User: What surface does my 63-residue minibinder cover on its target, a DUF302 domain-containing protein from Chromatiaceae?

Target: MSVSTPPSGGVLPLARGAVSIRDRRCETAHQEGFRRMITLKRGLAGLLLAGGLLSQAAFGSGYAVYTSDSEFADVLDGLKMAIQERGMYINNVMNMGEMLERTGKDLGTDTPLYAQAESIEFCSAVLSREMSTENPVHVVNCPFIIAVYTLPEETGTTYVAHREIPADQVESSPAMAKVADMLKGISEAAVSW

Starting binder: DIKLMEPMLELYTAVMAHFIRKIEELEAAGKGNDPATRKYKRRLRLVERKYNAVYAKYQAALQ

Modelled complex:
């Protein structure tokens, strides 16, 4: 058992925390569908600045997106802290930006998609059990995923994003309503610290 | 209990080390009084308090 000395200003020895990333299965991902989805979303932002916003912002977008002026590493740290302080485990961290950049040459493109992009996979034993008790199909919602990314042509903004829980599920499933609240709370904590 | 605390302590240690490096870089660049440096110092103190609180509970659980 490694006992960390109490910190009191000064150089802290880094614990052995080597992160091992296994990304072999991602190399078979469906990259074509991903690129098409990204390009379709950019057209909406310009039209909504002038109008009323009383309609729910995410009319069927399927995603919740949060922004921060903090740099990528700070937002990522805040995200990990928010997850673990809620008593949940981080199962995997996937460096999507590195994977997409590395595989881009094999696909005939070297246009950068992200400056940095990482996905955090995490679980809650309690919520997973509640979801599956309600309906076995809810297992498709495990693990939970929140991504952090920055764009190559834009500096100074870091994005946090997750899939939305559909409104009909939030209304009909107490467990899925808790998941929606948890994803929102974690994401807001990550962008506001 | 102990299983939840060890990953938290490891994360807080890594976060504090990152903030210490950022502060040292900014001070070396003559930016010790910049708002960004003050923000990192406040965040470092906050994470130190979180670390100390969890560490005290962790030590008690080992007794």

Expert: It covers a target helix and nearby loops. The target offers acidic Glu71, Asp74, Asp77 and Glu85 alongside nonpolar surface from Met81, Tyr89 and the terminal Trp193. The binder's first helix lies along this patch, while its second reaches Asp74, Glu85 and Trp193. All structures and binding outcomes here are predicted, not measured.

User: Is the binder's Glu48→Asp variant predicted to bind less well than the starting design?

Expert: No, comparable binding is expected. Position 48 is on the second helix, where neither acid makes a lasting contact with the target. The pose shifts, but the starting sequence remains the working design.

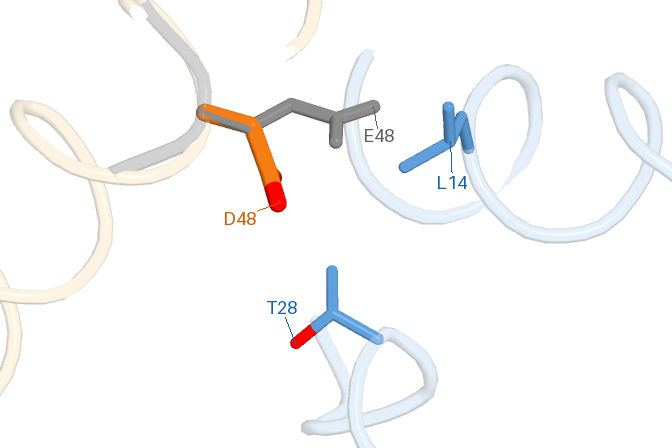
Glu48→Asp near target Leu14 and Thr28, with the old binder laid onto the new pose, the old side chain gray, the new one orange and target residues blue. Only one of the repeated predictions is pictured each time, with dashes for its possible hydrogen bonds; the text counts only contacts that most of the models share.

User: In terms of binding, is Thr13→Leu an improvement or a regression?

Expert: Neither; it is predicted to perform on par. Leucine adds hydrophobic surface to the first helix but, like threonine, finds no steady partner on the target, even as the pose shifts. Thr13 stays.

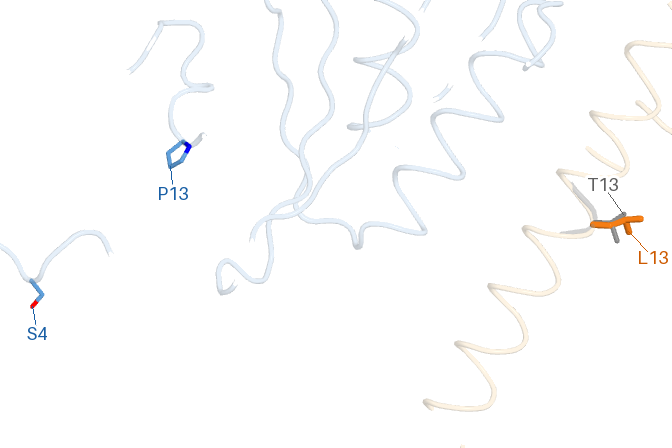
Thr13→Leu with target Ser4 and Pro13.

User: Would Arg43→Lys strengthen the binder's grip?

Expert: Yes, predicted binding strengthens. On the second helix, arginine forms a salt bridge with target Asp74 and hydrogen-bonds to Ser70 and the backbone of Trp193, against which it also rests. Lysine keeps only the Trp193 interactions, while the pose shifts and binder His18 meets target Ala73. The smaller cation may let the helices settle better, though the contacts alone do not explain the gain. Lys43 joins the working design.

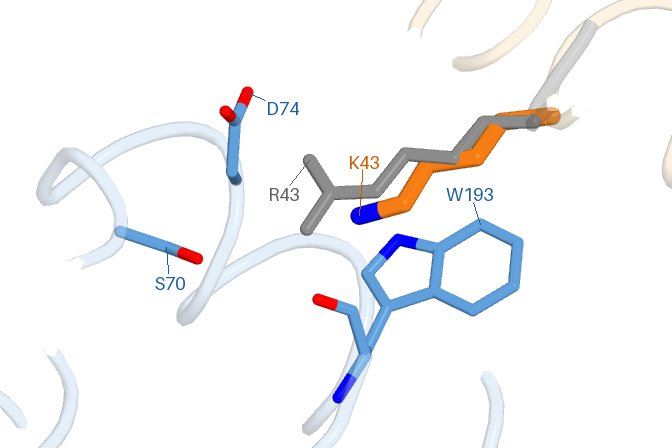
Arg43→Lys with target Ser70, Asp74 and Trp193.

User: Does Pro7→Asn sacrifice binding strength?

Expert: No, computed strength improves. Proline in the first helix lies against target Tyr89, whereas asparagine only grazes Gln84 and Tyr89 in a shifted pose. Such faint contact hardly explains the result. Proline lacks a backbone amide hydrogen and constrains helix geometry, so removing it may be what helps. Asn7 is carried forward.

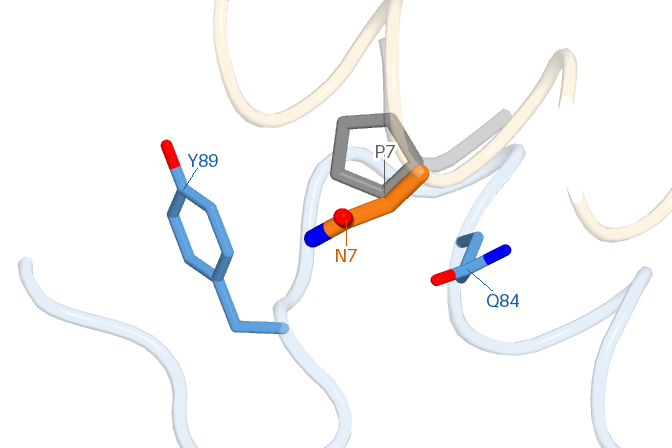
Pro7→Asn with target Gln84 and Tyr89.

User: Imagine a variant differing from the working design only by Leu11→Pro/Lys43→Arg/Leu46→Lys. How would its affinity compare?

Expert: Predicted affinity is far lower, and the binder cannot be placed reliably on the target. Beforehand, binder Leu11 sits against target Lys80 and Met81, while binder Lys43 and Leu46 lean on Trp193. Proline could distort the first helix, lysine at 46 puts a charge at a hydrophobic contact, and arginine undoes an earlier gain. Their effects cannot be separated here, and none is kept.

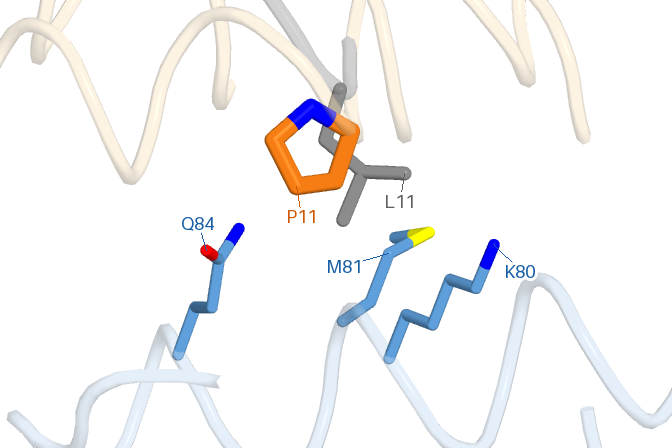
Leu11→Pro with target Lys80, Met81 and Gln84, the variant laid onto the earlier design's pose.

User: Should one expect weaker binding from Glu27→Ile?

Expert: No, similar binding is expected. The pose shifts, but this first-helix position has no persistent target contact as either an acid or a branched hydrophobe. The working design keeps Glu27.

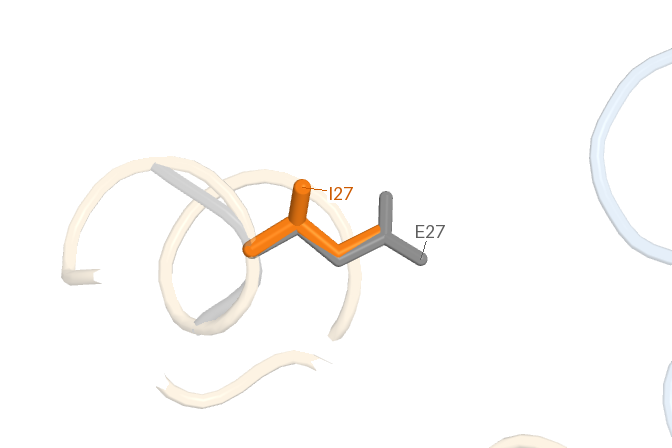
Glu27→Ile, with the old binder laid onto the new pose and no target residue close enough to draw.

User: Is His18→Arg a step forward or back for binding?

Expert: A step forward, by prediction. Histidine on the first helix simply touches target Ala73. Arginine keeps that contact, lies against Asp74 and forms salt bridges with Asp74 and Asp77. Its long reach and dependable positive charge seem well suited to these neighboring acids, apparently outweighing the lost contact between binder Lys50 and target Met81. Arg18 is adopted.

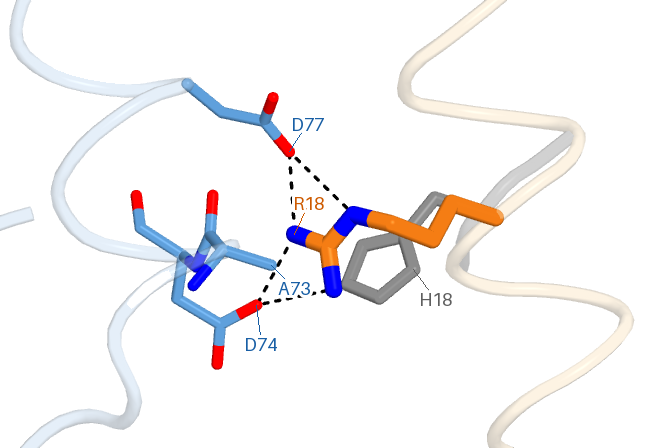
His18→Arg with target Ala73, Asp74 and Asp77.

User: Would Leu11→Phe/Lys22→Pro/Leu46→Phe tighten the grip?

Expert: No, the modelled grip weakens greatly. Phe11 extends leucine's contacts with target Lys80 and Met81 to Asp77 and Gln84, but Pro22 gives up the salt bridge to Glu71. Phe46 merely brushes target Met81 and Trp193, where leucine rested against the tryptophan.

As the pose shifts, binder Arg18 loses its Ala73 contact and Asp74 salt bridge, and binder Tyr40 loses its hydrogen bond to Asp74. Proline within the first helix is a plausible culprit, but no edit is isolated. All are dropped.

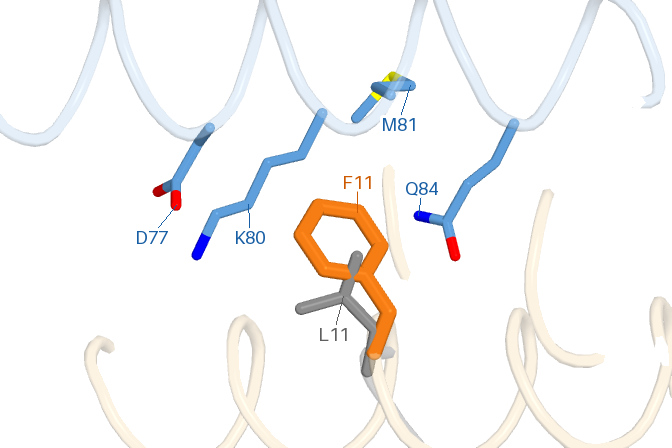
Leu11→Phe with target Asp77, Lys80, Met81 and Gln84, the old binder laid onto the new pose.

User: Does Val47→Phe cost binding strength?

Expert: Yes, a great deal of predicted strength is lost. Valine on the second helix nestles against target Trp193. Phenylalanine reaches Met81 as well, but the pose shifts and binder Phe19 loses its own contact with Trp193. The ring probably crowds a space that valine already fits, so touching more of the target need not help. Val47 stays.

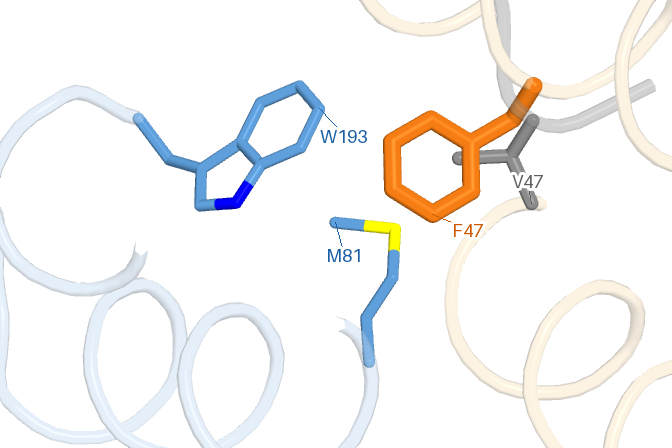
Val47→Phe with target Met81 and Trp193.

User: Suppose the only change is Leu11→Ala. How would affinity compare with the working design?

Expert: Computed affinity is much lower. Leucine covers target Lys80 and Met81, while alanine only skims Gln84. The pose shifts, and binder Lys3 leaves target Tyr89. This single edit shows that position 11 matters on its own, probably because a methyl group cannot reach the nonpolar surface of the methionine and the lysine's stem. Leu11 is retained.

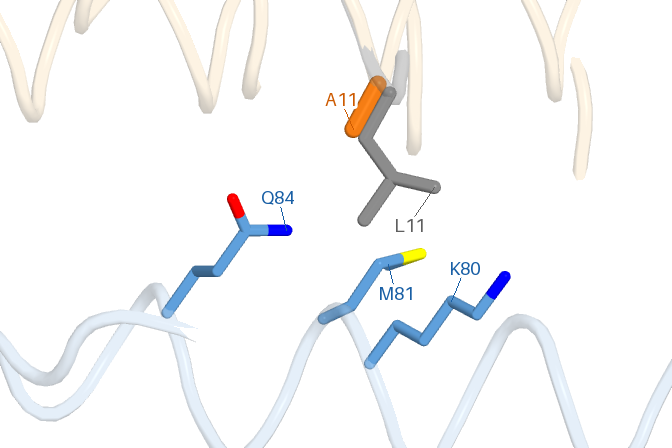
Leu11→Ala with target Lys80, Met81 and Gln84.

User: Is the Glu10→Lys/Val15→Thr/Gln59→Met variant expected to bind less well?

Expert: No, better binding is predicted. Valine on the first helix rests against target Asp77. Threonine, similar in shape but bearing a hydroxyl, adds a hydrogen bond to that acid and touches Met81. Positions 10 and 59 make no steady target contact before or after.

Elsewhere, binder Asp1 meets target Tyr89, binder Leu4 gains a backbone hydrogen bond with that tyrosine, and binder Lys43 forms a salt bridge with Asp74. Threonine offers the most direct explanation, but the credit belongs to the set, and all three edits are carried forward.

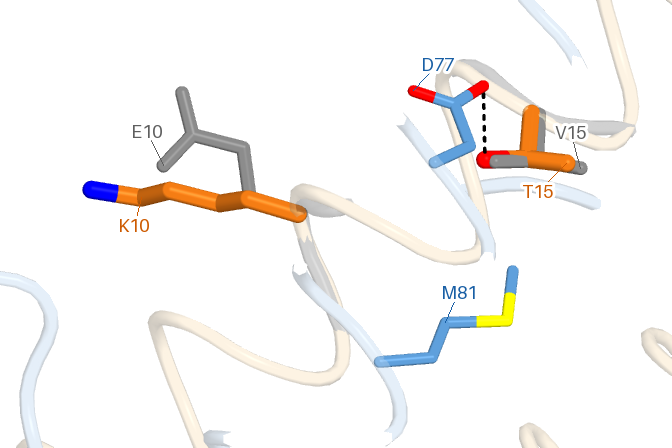
Val15→Thr and Glu10→Lys with target Asp77 and Met81, the old binder laid onto the new pose.

User: Is Tyr40→Met an improvement or a regression?

Expert: A regression in predicted binding. Tyrosine on the second helix lies against target Asp74 and hydrogen-bonds to it. Methionine cannot donate that bond and holds no lasting contact, and the binder takes a different pose. Losing this anchor without a replacement may be the cause. Tyr40 stays.

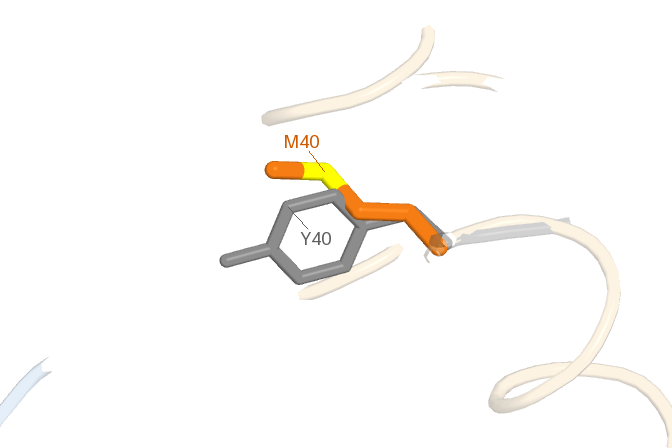
Tyr40→Met, with the old binder laid onto the new pose and no target residue near enough to show.

User: Would Tyr40→Asp strengthen the hold on the target?

Expert: No, modelled binding stays roughly where it was. Aspartate gives up tyrosine's hydrogen bond and sets a like charge near target Asp74. In the shifted pose, however, binder Phe19 touches Asp74, binder Lys22 forms a salt bridge with it, and binder Lys43 hydrogen-bonds to target Ser70.

Meanwhile, the binder's Asp1 and Thr15 stop resting against target Tyr89 and Met81, respectively, and Lys43 loses its bond to the Trp193 backbone. The gains may offset the losses, suggesting that tyrosine is replaceable when its neighbors take over. The working design still keeps Tyr40.

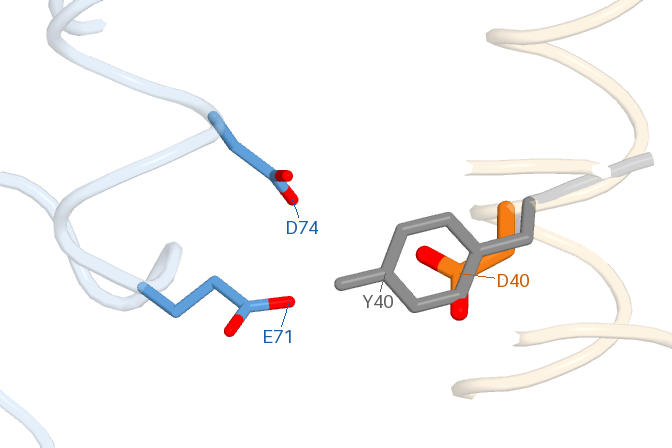
Tyr40→Asp with target Glu71 and Asp74.

User: Does Asn52→Asp give up any binding strength?

Expert: No, strength is predicted to be preserved. Neither side chain engages the target steadily from this second-helix position, so the added charge probably has little to act on. The edit is not kept.

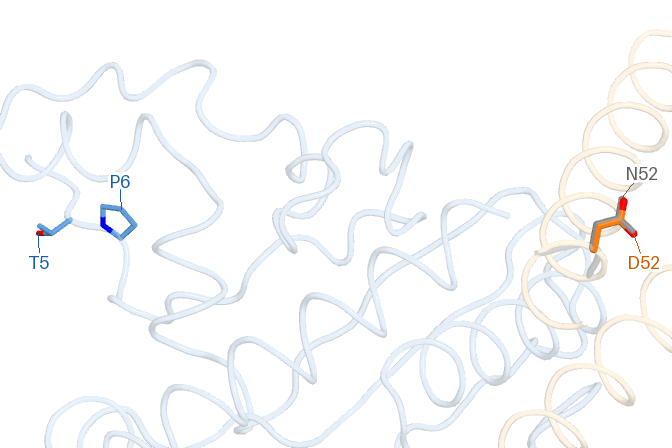
Asn52→Asp with target Thr5 and Pro6.

User: Picture the working design with just Arg18→Tyr. Where would its affinity stand?

Expert: Far lower, according to the prediction. Arginine forms salt bridges with target Asp74 and Asp77, hydrogen-bonds to the Ala73 backbone and lies along Ala73 and Asp74. Tyrosine sustains no target contact, and the binder adopts a different pose. Since histidine also fares worse than arginine here, the site appears to prefer a long cation to an aromatic ring. Arg18 remains.

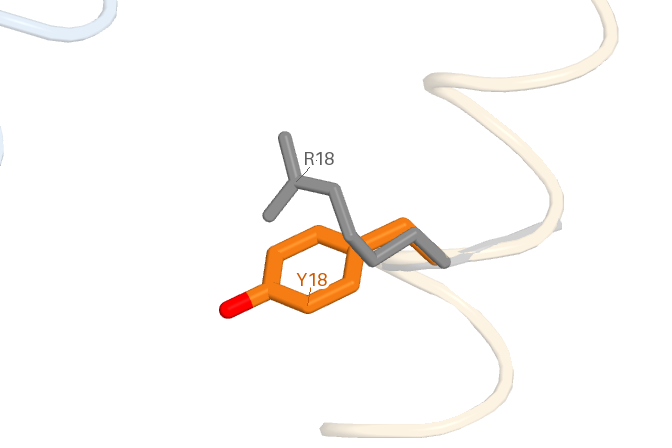
Arg18→Tyr, with the old binder laid onto the new pose and no target residue within drawing range.

User: Would Arg49→Asp be expected to weaken binding?

Expert: No, comparable binding is expected despite the charge reversal. Neither residue at this second-helix position has a steady target partner. The pose shifts and binder Lys50 regains contact with target Met81, without a clear benefit. Arg49 stays.

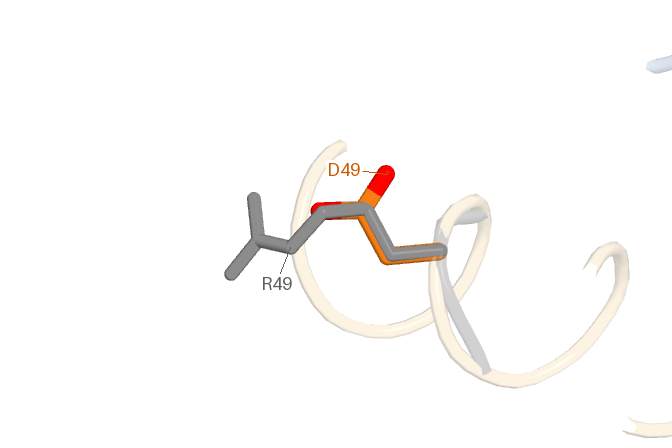
Arg49→Asp, with the old binder laid onto the new pose and no target residue close enough to appear.

User: Which design comes out best overall?

Expert: The one carrying Pro7→Asn/Glu10→Lys/Val15→Thr/His18→Arg/Arg43→Lys/Gln59→Met. It is predicted to bind far better than the start, with a confidently modelled interface.

Final binder: DIKLMENMLKLYTATMARFIRKIEELEAAGKGNDPATRKYKRKLRLVERKYNAVYAKYMAALQ

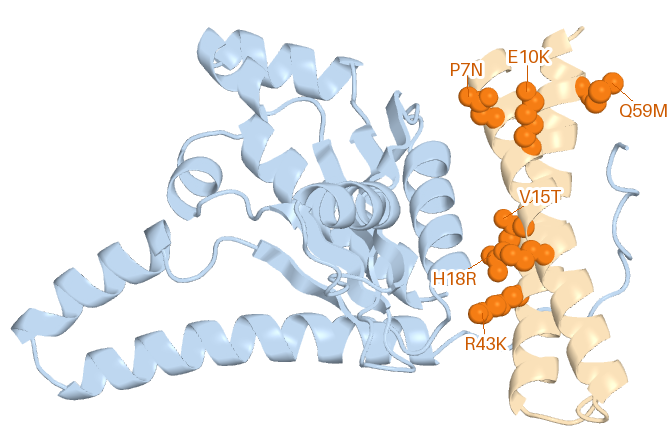
The whole final complex, with the target pale blue, the binder pale orange and side chains that differ from the start as orange spheres.

User: What does this target want from a binder?

Expert: The predictions favor cations and hydrogen-bond donors facing the target's acids. The clearest case is binder Arg18, spanning Asp74 and Asp77. Lysine is preferred to arginine at 43, beside Asp74 and Trp193. Binder Thr15 suits Asp77, though it is tested only with other edits, and Tyr40 bonds to Asp74, with aspartate tolerated in its place and methionine disfavored. Binder Lys22 pairs with Glu71, and Tyr12 and Lys50 with Glu85, but none of these is tested alone.

They also favor well-sized hydrophobic side chains: binder Leu11 against target Lys80 and Met81, and a compact Val47 joining binder Phe19 and Leu46 around target Trp193. They argue against shrinking Leu11 to alanine, putting an aromatic ring at 18 or 47 and, more tentatively, placing proline in the first helix. The single edits at 13, 27, 48, 49 and 52, which lack steady target contacts, leave predicted binding about the same.